# A helical minibinder against a BLUF domain-containing protein

The starting design is a 93-residue minibinder that lays its third helix across a BLUF domain-containing protein from Comamonas odontotermitis. All structures and effects on binding described here are computed, not measured.

Target sequence: MLPPLHCLLYTSQIAPDLDIHQVGQIVKQARELNAIQGITGMLVFDGERFAQYVEGPAEAISPLATKLAVDARHRHFNPLLKQQLAGERRFASWAMGYSDSDMDALDIEALSSMESGRALEYFCTATTAIDSL

Starting design: MEFFKYFREFFEAKYNEIDFIDKYPSKDSIERLEKIKDELKSADSELKRIVREEIEEHGEKKEYYLRRFDELDLLFFGVLYRAMYLLKKRRAQ

A model of the two together, with the target as the first chain:
Amino acid sequence: MLPPLHCLLYTSQIAPDLDIHQVGQIVKQARELNAIQGITGMLVFDGERFAQYVEGPAEAISPLATKLAVDARHRHFNPLLKQQLAGERRFASWAMGYSDSDMDALDIEALSSMESGRALEYFCTATTAIDSL
Amino acid sequence: MEFFKYFREFFEAKYNEIDFIDKYPSKDSIERLEKIKDELKSADSELKRIVREEIEEHGEKKEYYLRRFDELDLLFFGVLYRAMYLLKKRRAQ
């Protein structure tokens, strides 16, 4: 019997002293570790906030959630959803994206106050168009 | 090949321009940062197009091109983050 997949959706505020090298390290570390641990999903930033959805084995998702809750690179960690994944993965890999006000893209501020089921569908729909290699 | 150096230098130059605007703000700062943000997005799109073409033409070098792209992608996101952060900060004032 294969272990069930779990998922986590959260928003947070980017730490005000975060520089470009720290953003690069977040992306690099996430790509490397998530590939090894079978975590897929997407991290999005809008210049003030992060929003991230991740999915994978429970033994990978639970420790990640704990690490994110105390990560100094952001503040006000706001978990919107953490549960067993119903159905198949929504993402083929883990990627990073951005949300810009001049595009019809993810509104992270609005997301942060949504009910969890609605938040998940909004996130997945809004991130469909983000181009990644 | 040559294009990796070109884009690295482009992103670094945009970072330096952003840093200058942050240190010496003016009435045009928002407009200049918006332009830089648009230039960064355009450069990223062009870089992705070129990398895809190189992989298609030189499939045996796919892993090399993706690795070099990842290095630039880290730099791109960092520089873009900085531009977006400053735009949000100044518009809130």

On binder helix 3, Phe76, Phe77, Leu80, Tyr81 and Met84 cover a surface that includes target Phe45, Met96, Gly97 and Tyr98. Binder Leu74 rests on the target helix bearing Val27, while binder Asp70 and Asp73 pair with target Arg31. From helix 2, Lys37 and Lys41 reach target Asp100, and Lys48 and Arg52 reach target Asp131. Helix 1 touches target Ile20 through Tyr15.

## Helices 2 and 3 at the rim of the site

For the D73Y+L80I design, predicted affinity holds steady. Binder Tyr73 trades a salt bridge with target Arg31 for packing on target Leu133, Ile80 loses the leucine's contacts with target Phe45 and Tyr98, and the pose shifts. Gains and losses may offset each other, and the starting design is retained.

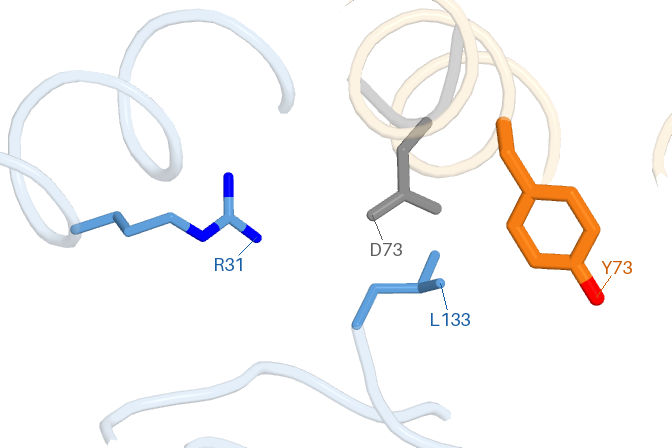
D73Y is shown with target Arg31 and Leu133, with the old side chain gray, the new one orange and target residues blue. The close-ups each come from a single predicted structure, whose polar contacts are dashed; the text counts only contacts that most of the models share.

Against the starting design, K37E+K48L+R52V is computed to be far worse. The replaced helix 2 residues formed salt bridges to target Asp100 and Asp131 and a hydrogen bond to the latter's backbone. The new design has no reliable pose to inspect, but stripping positive charges and placing a glutamate near Asp100 plausibly suits this acidic edge poorly.

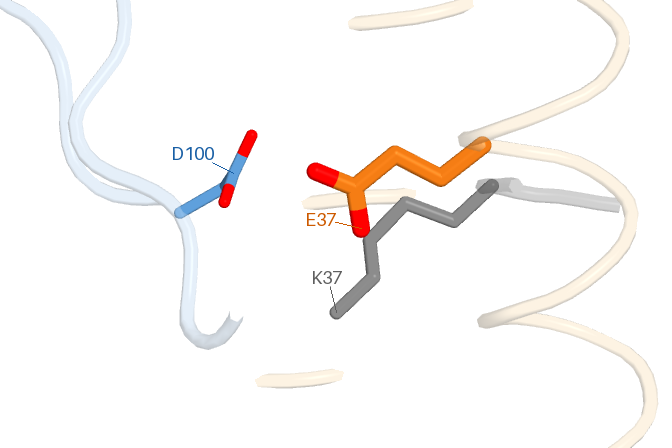
K37E is shown with target Asp100.

F69L in the binder likely gives poorer binding. Phe69 on helix 3 packs against target Leu133, whereas leucine finds no stable partner, and binder Val51 also loses Leu133. The larger aromatic ring may help hold the target's C-terminal end in place.

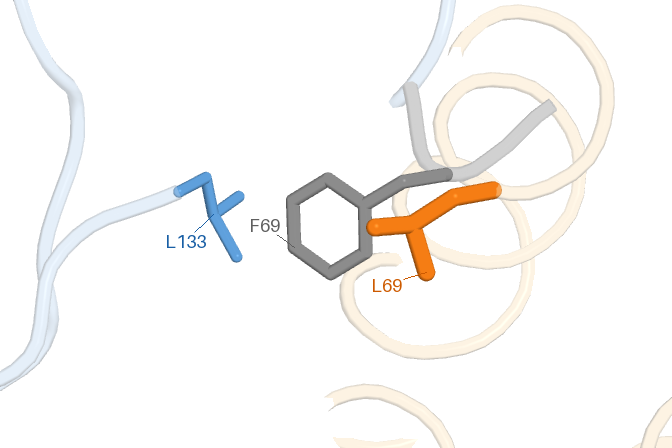
F69L is shown with target Leu133.

Built from the starting design, R52V+L74F+K88L is predicted to be the weaker binder. Binder Val52 loses target Asp131 and Leu133, and Phe74 keeps target Val27 and Lys28 but not Gly24. Leu88, late in helix 3, lies against target Gly47 and Glu48 instead of Asp46 and Glu48. The decline cannot be assigned to any one edit.

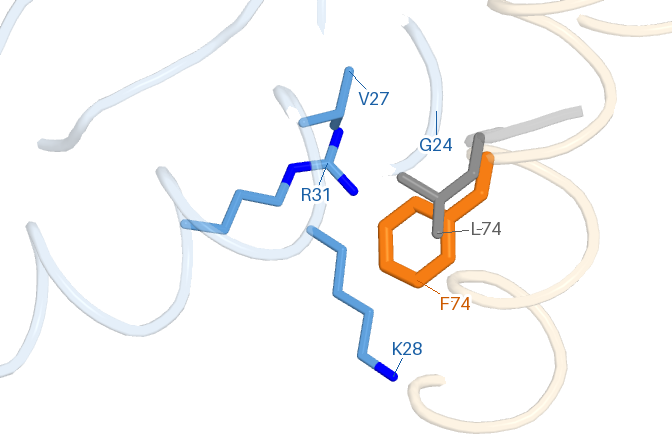
L74F is shown with target Gly24, Val27, Lys28 and Arg31.

With K37L+K88R, modelled affinity declines. Binder Leu37 gives up both packing and charge pairing with target Asp100. Arg88 forms a salt bridge with target Glu48 but also approaches target Arg49, so repulsion may offset that gain.

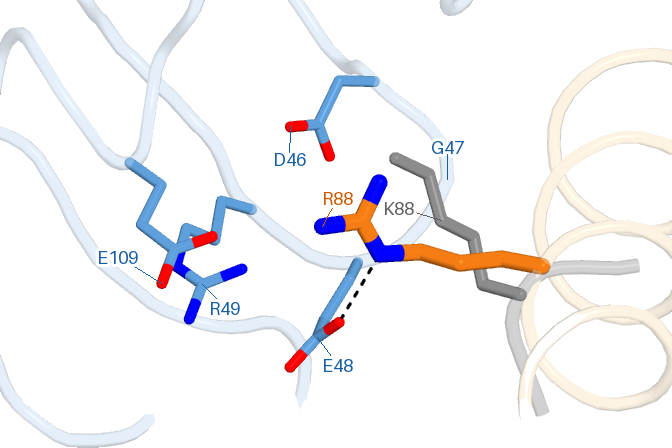
K88R is shown with target Asp46, Gly47, Glu48 and Arg49.

## Helix 3 and its neighbours around the central patch

Relative to the starting design, F77Y+M84Y is predicted to be worse. Both binder positions lose target Phe45. Tyr77 lies along target Met96, Gly97 and Tyr98, while Tyr84 hydrogen-bonds to target Asp100, which binder Lys37 releases. The bulkier side chains may exchange useful hydrophobic packing for competition at the acidic loop.

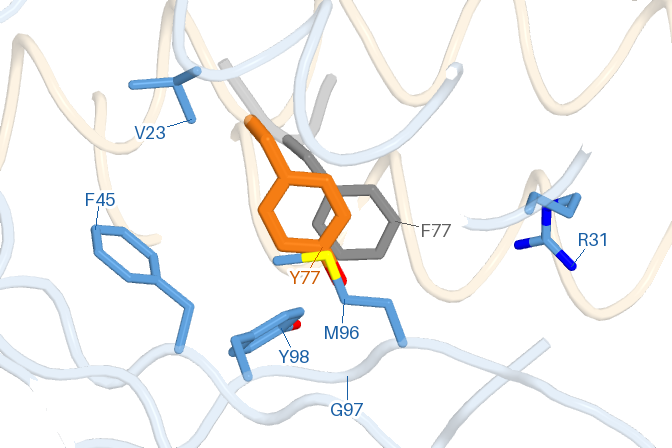
F77Y is shown with target Phe45, Met96, Gly97 and Tyr98.

D70E+Y81F likely yields a better binder, and it becomes the best design so far. Binder Glu70 only grazes target Arg31, with which the aspartate paired. Phe81 keeps target Phe45 but loses Ile14, Leu18 and Val23, including the hydrogen bond to the Leu18 backbone, while binder Tyr85 moves onto Ile14. The lost contacts do not explain a gain, although repacking around Tyr85 might.

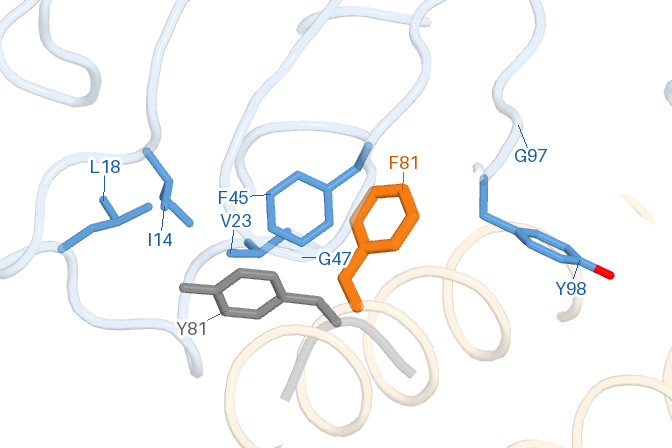
Y81F is shown with target Ile14, Leu18, Val23 and Phe45.

Made from this new reference, Y15N+D19E+R52L is the weaker binder in the prediction. On helix 1, Tyr15 had been packing and hydrogen-bonding with target His21, which Asp19 brushed; neither replacement holds it. Binder Leu52 loses target Asp131 and Leu133. Two separate edges loosen together, so their contributions remain unresolved.

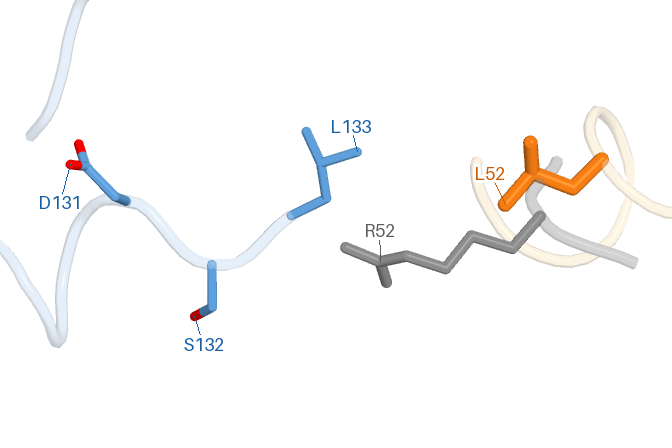
R52L is shown with target Asp131, Ser132 and Leu133.

For L74Y+F81Y+M84L, predicted affinity falls sharply. Binder Tyr74 spreads along the target helix from Gly24 to Arg31, and Tyr81 recovers its original contacts, displacing Tyr85 from target Ile14. Leu84 keeps target Gly47 but loses the methionine's reach to Asp46, Tyr98 and Asp100. The pose shifts, suggesting that these side chains together seat helix 3 less well.

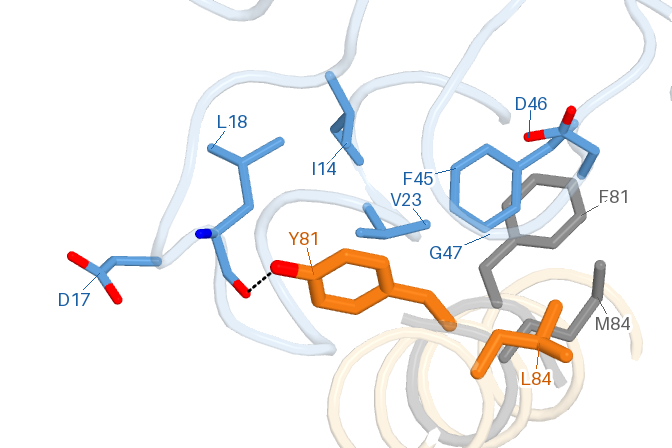
F81Y+M84L is shown with target Ile14, Leu18, Val23, Phe45, Asp46 and Gly47.

Compared with the best design so far, D73K+L74D+L80F is computed to be worse. The salt bridge to target Arg31 passes from binder position 73 to Asp74, leaving Lys73 without a lasting partner. Phe80 packs on target Tyr98 as leucine did. A carboxylate against target Val27 may be costly, as may a lysine near Arg31.

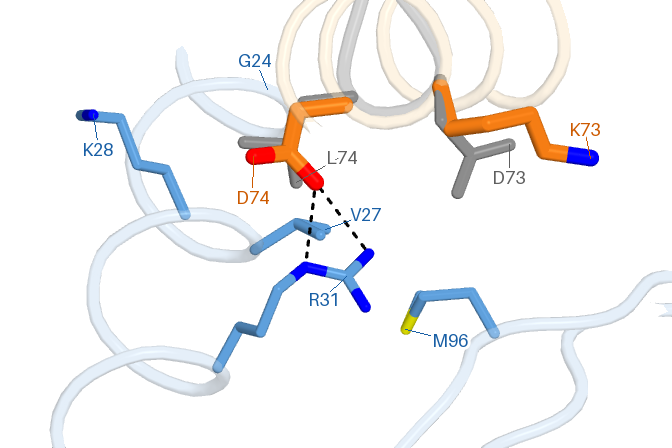
L74D+D73K is shown with target Gly24, Val27, Lys28, Arg31 and Met96.

## The target's loops and flanking helix

R52K+D73S likely makes a poorer binder. Binder Lys52 retains the charge but not the arginine's hold on target Asp131 and Leu133. Ser73 leaves target Arg31 for Leu133, which binder Phe69 loses. That rearrangement may matter, but neither edit is isolated here.

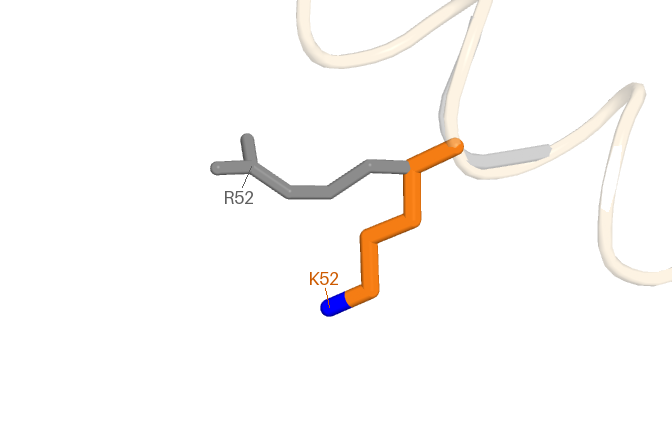
R52K is shown with the old binder laid onto the new pose and no target residue close enough to be drawn.

The K88V design is predicted to be the stronger binder and becomes the best design so far. Binder Val88 packs against target Gly47 just as lysine did, and binder Asp22 gains target Ile20. A compact hydrophobic side chain may fit this loop with less cost in desolvation and flexibility, though the contacts say little about the cause.

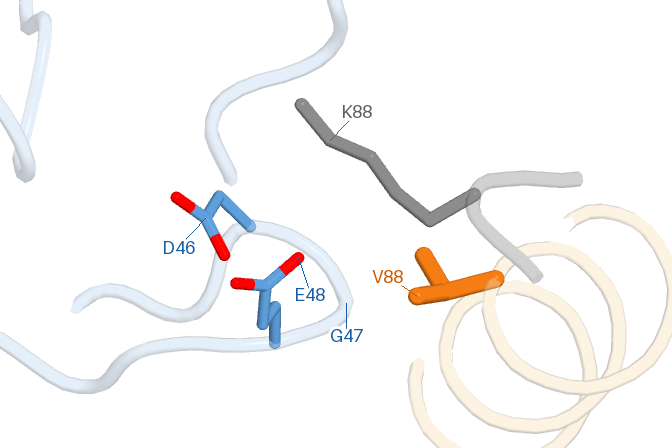
K88V is shown with target Asp46, Gly47 and Glu48.

With F69I+L74V, computed affinity drops steeply. Binder Ile69 still meets target Leu133, but Val74 touches target Gly24 and Lys28 while losing Val27 and Arg31. Binder Phe81 also loses Val27. Both new side chains are smaller and beta-branched, which may weaken the packing and strain helix 3.

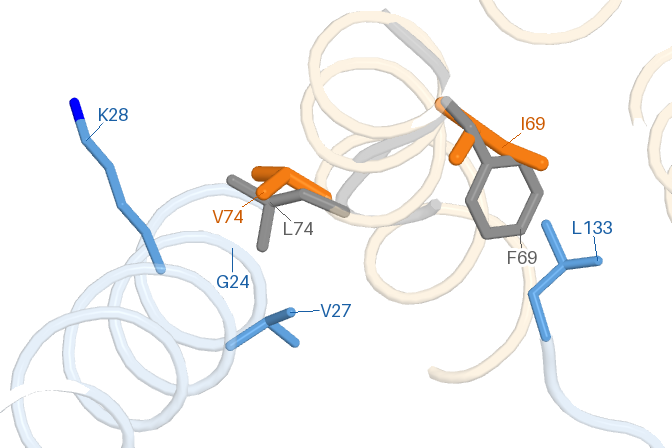
L74V+F69I is shown with target Gly24, Val27, Lys28 and Leu133, with the old binder laid onto the new pose.

Against the best design so far, D73R+Y85A+K89R is predicted to be far worse. Binder Tyr85 had occupied a pocket of target Ile14, Leu18, Val23 and Phe45, hydrogen-bonding to the backbone of Ala15, Pro16 and Leu18; alanine leaves it nearly empty. Binder Arg73 turns from target Arg31 to Asp131, Ser132 and Leu133, and Arg89, like the lysine, only skims target Pro16. The pose shifts, with the vacated pocket a plausible cause.

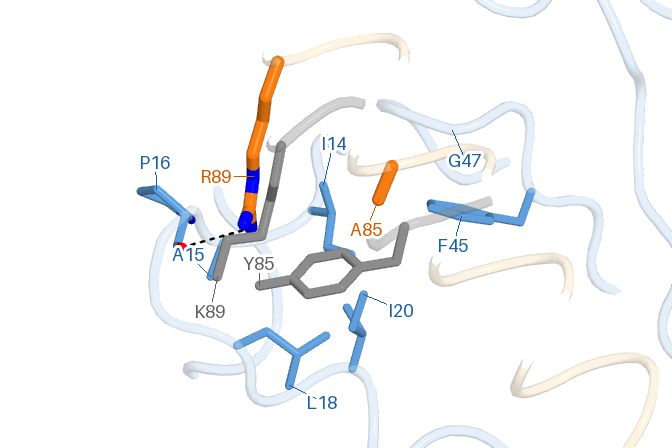
Y85A+K89R is shown with target Ile14, Ala15, Pro16, Leu18 and Phe45.

K41M on helix 2 likely gives a much poorer binder. Methionine preserves the packing on target Tyr98 and Asp100 but cannot form the salt bridge with Asp100, and the binder also loses contacts at target Ile20. Since this is a lone edit between side chains of similar size, the positive charge appears important.

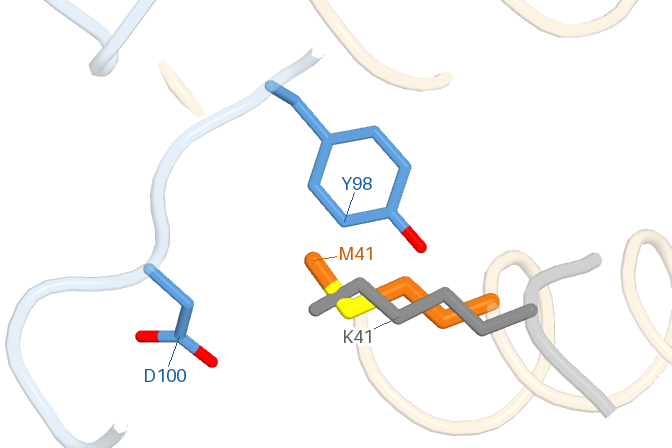
K41M is shown with target Tyr98 and Asp100.

## The target's strands and the surrounding contacts

Built from the best design so far, F77H+F81Y+R82Q is modelled as the stronger binder and takes its place. Binder His77 keeps target Met96 and Gly97 and adds a hydrogen bond to the Met96 backbone. Tyr81 keeps target Val27 and Phe45, adds Phe50, and hydrogen-bonds to the backbone of Leu43 and Gly97. Gln82 still packs on target Ile20 and Val23, without the arginine's bond to the Ile20 backbone.

Tyr81 now sits differently than at the start, leaving the target Ile14 pocket to Tyr85. Polar rings that satisfy the target's backbone may explain the gain, but no single edit can be credited.

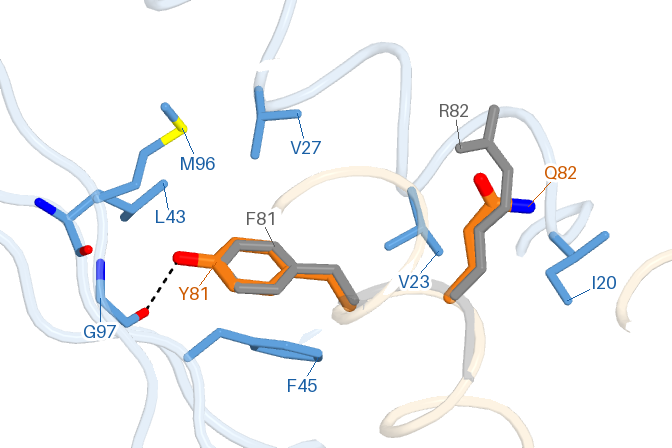
F81Y+R82Q is shown with target Ile20, Val23, Val27, Leu43, Phe45 and Gly97.

For Y85E, predicted affinity declines greatly. Binder Glu85 retains only target Ile14, losing the rest of the pocket and the backbone hydrogen bonds. The pose shifts, and helix 1 lets go of target His21. A carboxylate seems ill suited to this hydrophobic pocket, and the result agrees with the earlier design containing Y85A.

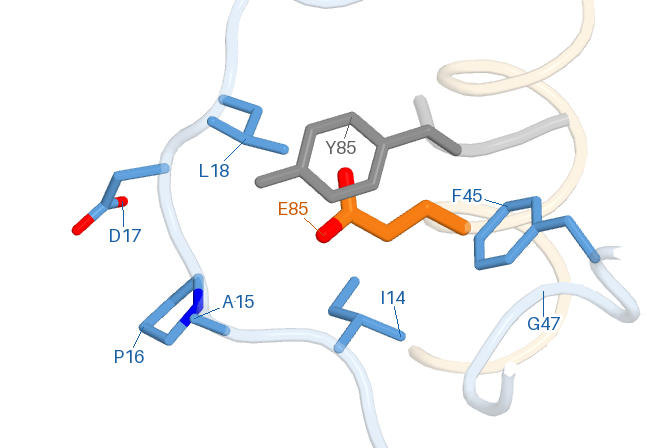
Y85E is shown with target Ile14, Ala15, Pro16, Leu18 and Phe45.

Relative to the best design so far, R52S is computed to be about equivalent and is not carried forward. Binder Ser52 loses the salt bridge to target Asp131 and scarcely reaches Leu133, and binder Lys48 loses its bond to the Asp131 backbone. These contacts seem dispensable here, so earlier declines involving position 52 may owe more to the accompanying edits.

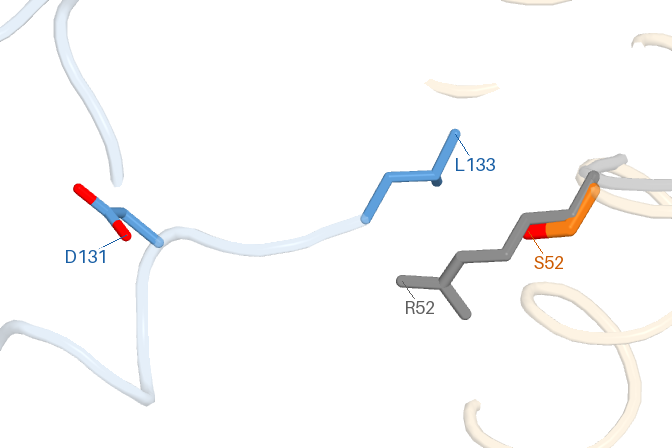
R52S is shown with target Asp131 and Leu133.

## The whole interface

The best design overall carries D70E+F77H+R82Q+K88V, with position 81 back at tyrosine. It is predicted to bind far better than the starting design, through a confidently modelled interface.

Final design: MEFFKYFREFFEAKYNEIDFIDKYPSKDSIERLEKIKDELKSADSELKRIVREEIEEHGEKKEYYLRRFEELDLLFHGVLYQAMYLLVKRRAQ

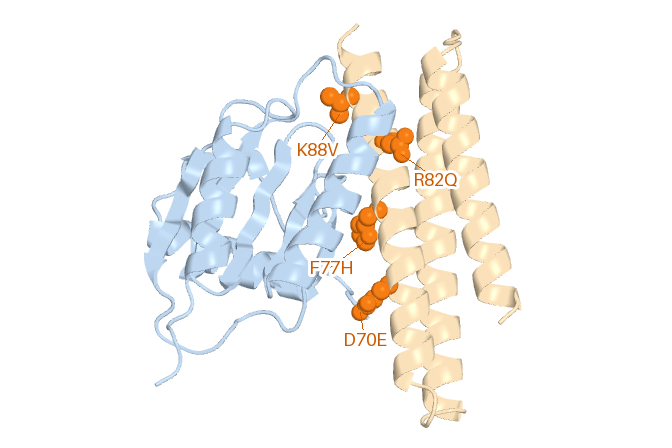
The final complex is shown with the target pale blue, the binder pale orange and side chains that differ from the start as orange spheres.

The predictions favor a helix 3 that combines hydrophobic packing with hydrogen bonds to the target's backbone. Binder position 85 calls for tyrosine in the pocket by target Ile14 and Leu18, while His77 and Tyr81, adopted together with Gln82, suit the strands around target Phe45 and Met96. Helix 2 needs a positive charge at position 41 for target Asp100. At the edges, the preferred binder residues are phenylalanine at 69 against target Leu133 and a compact valine at 88 against target Gly47.

Binder Lys37, Asp73, Leu74 and Met84 are best retained, although they were changed only in combinations, whereas position 52 tolerates serine. The predictions most clearly disfavor an acidic residue at 85, a neutral methionine at 41 and a smaller leucine at 69.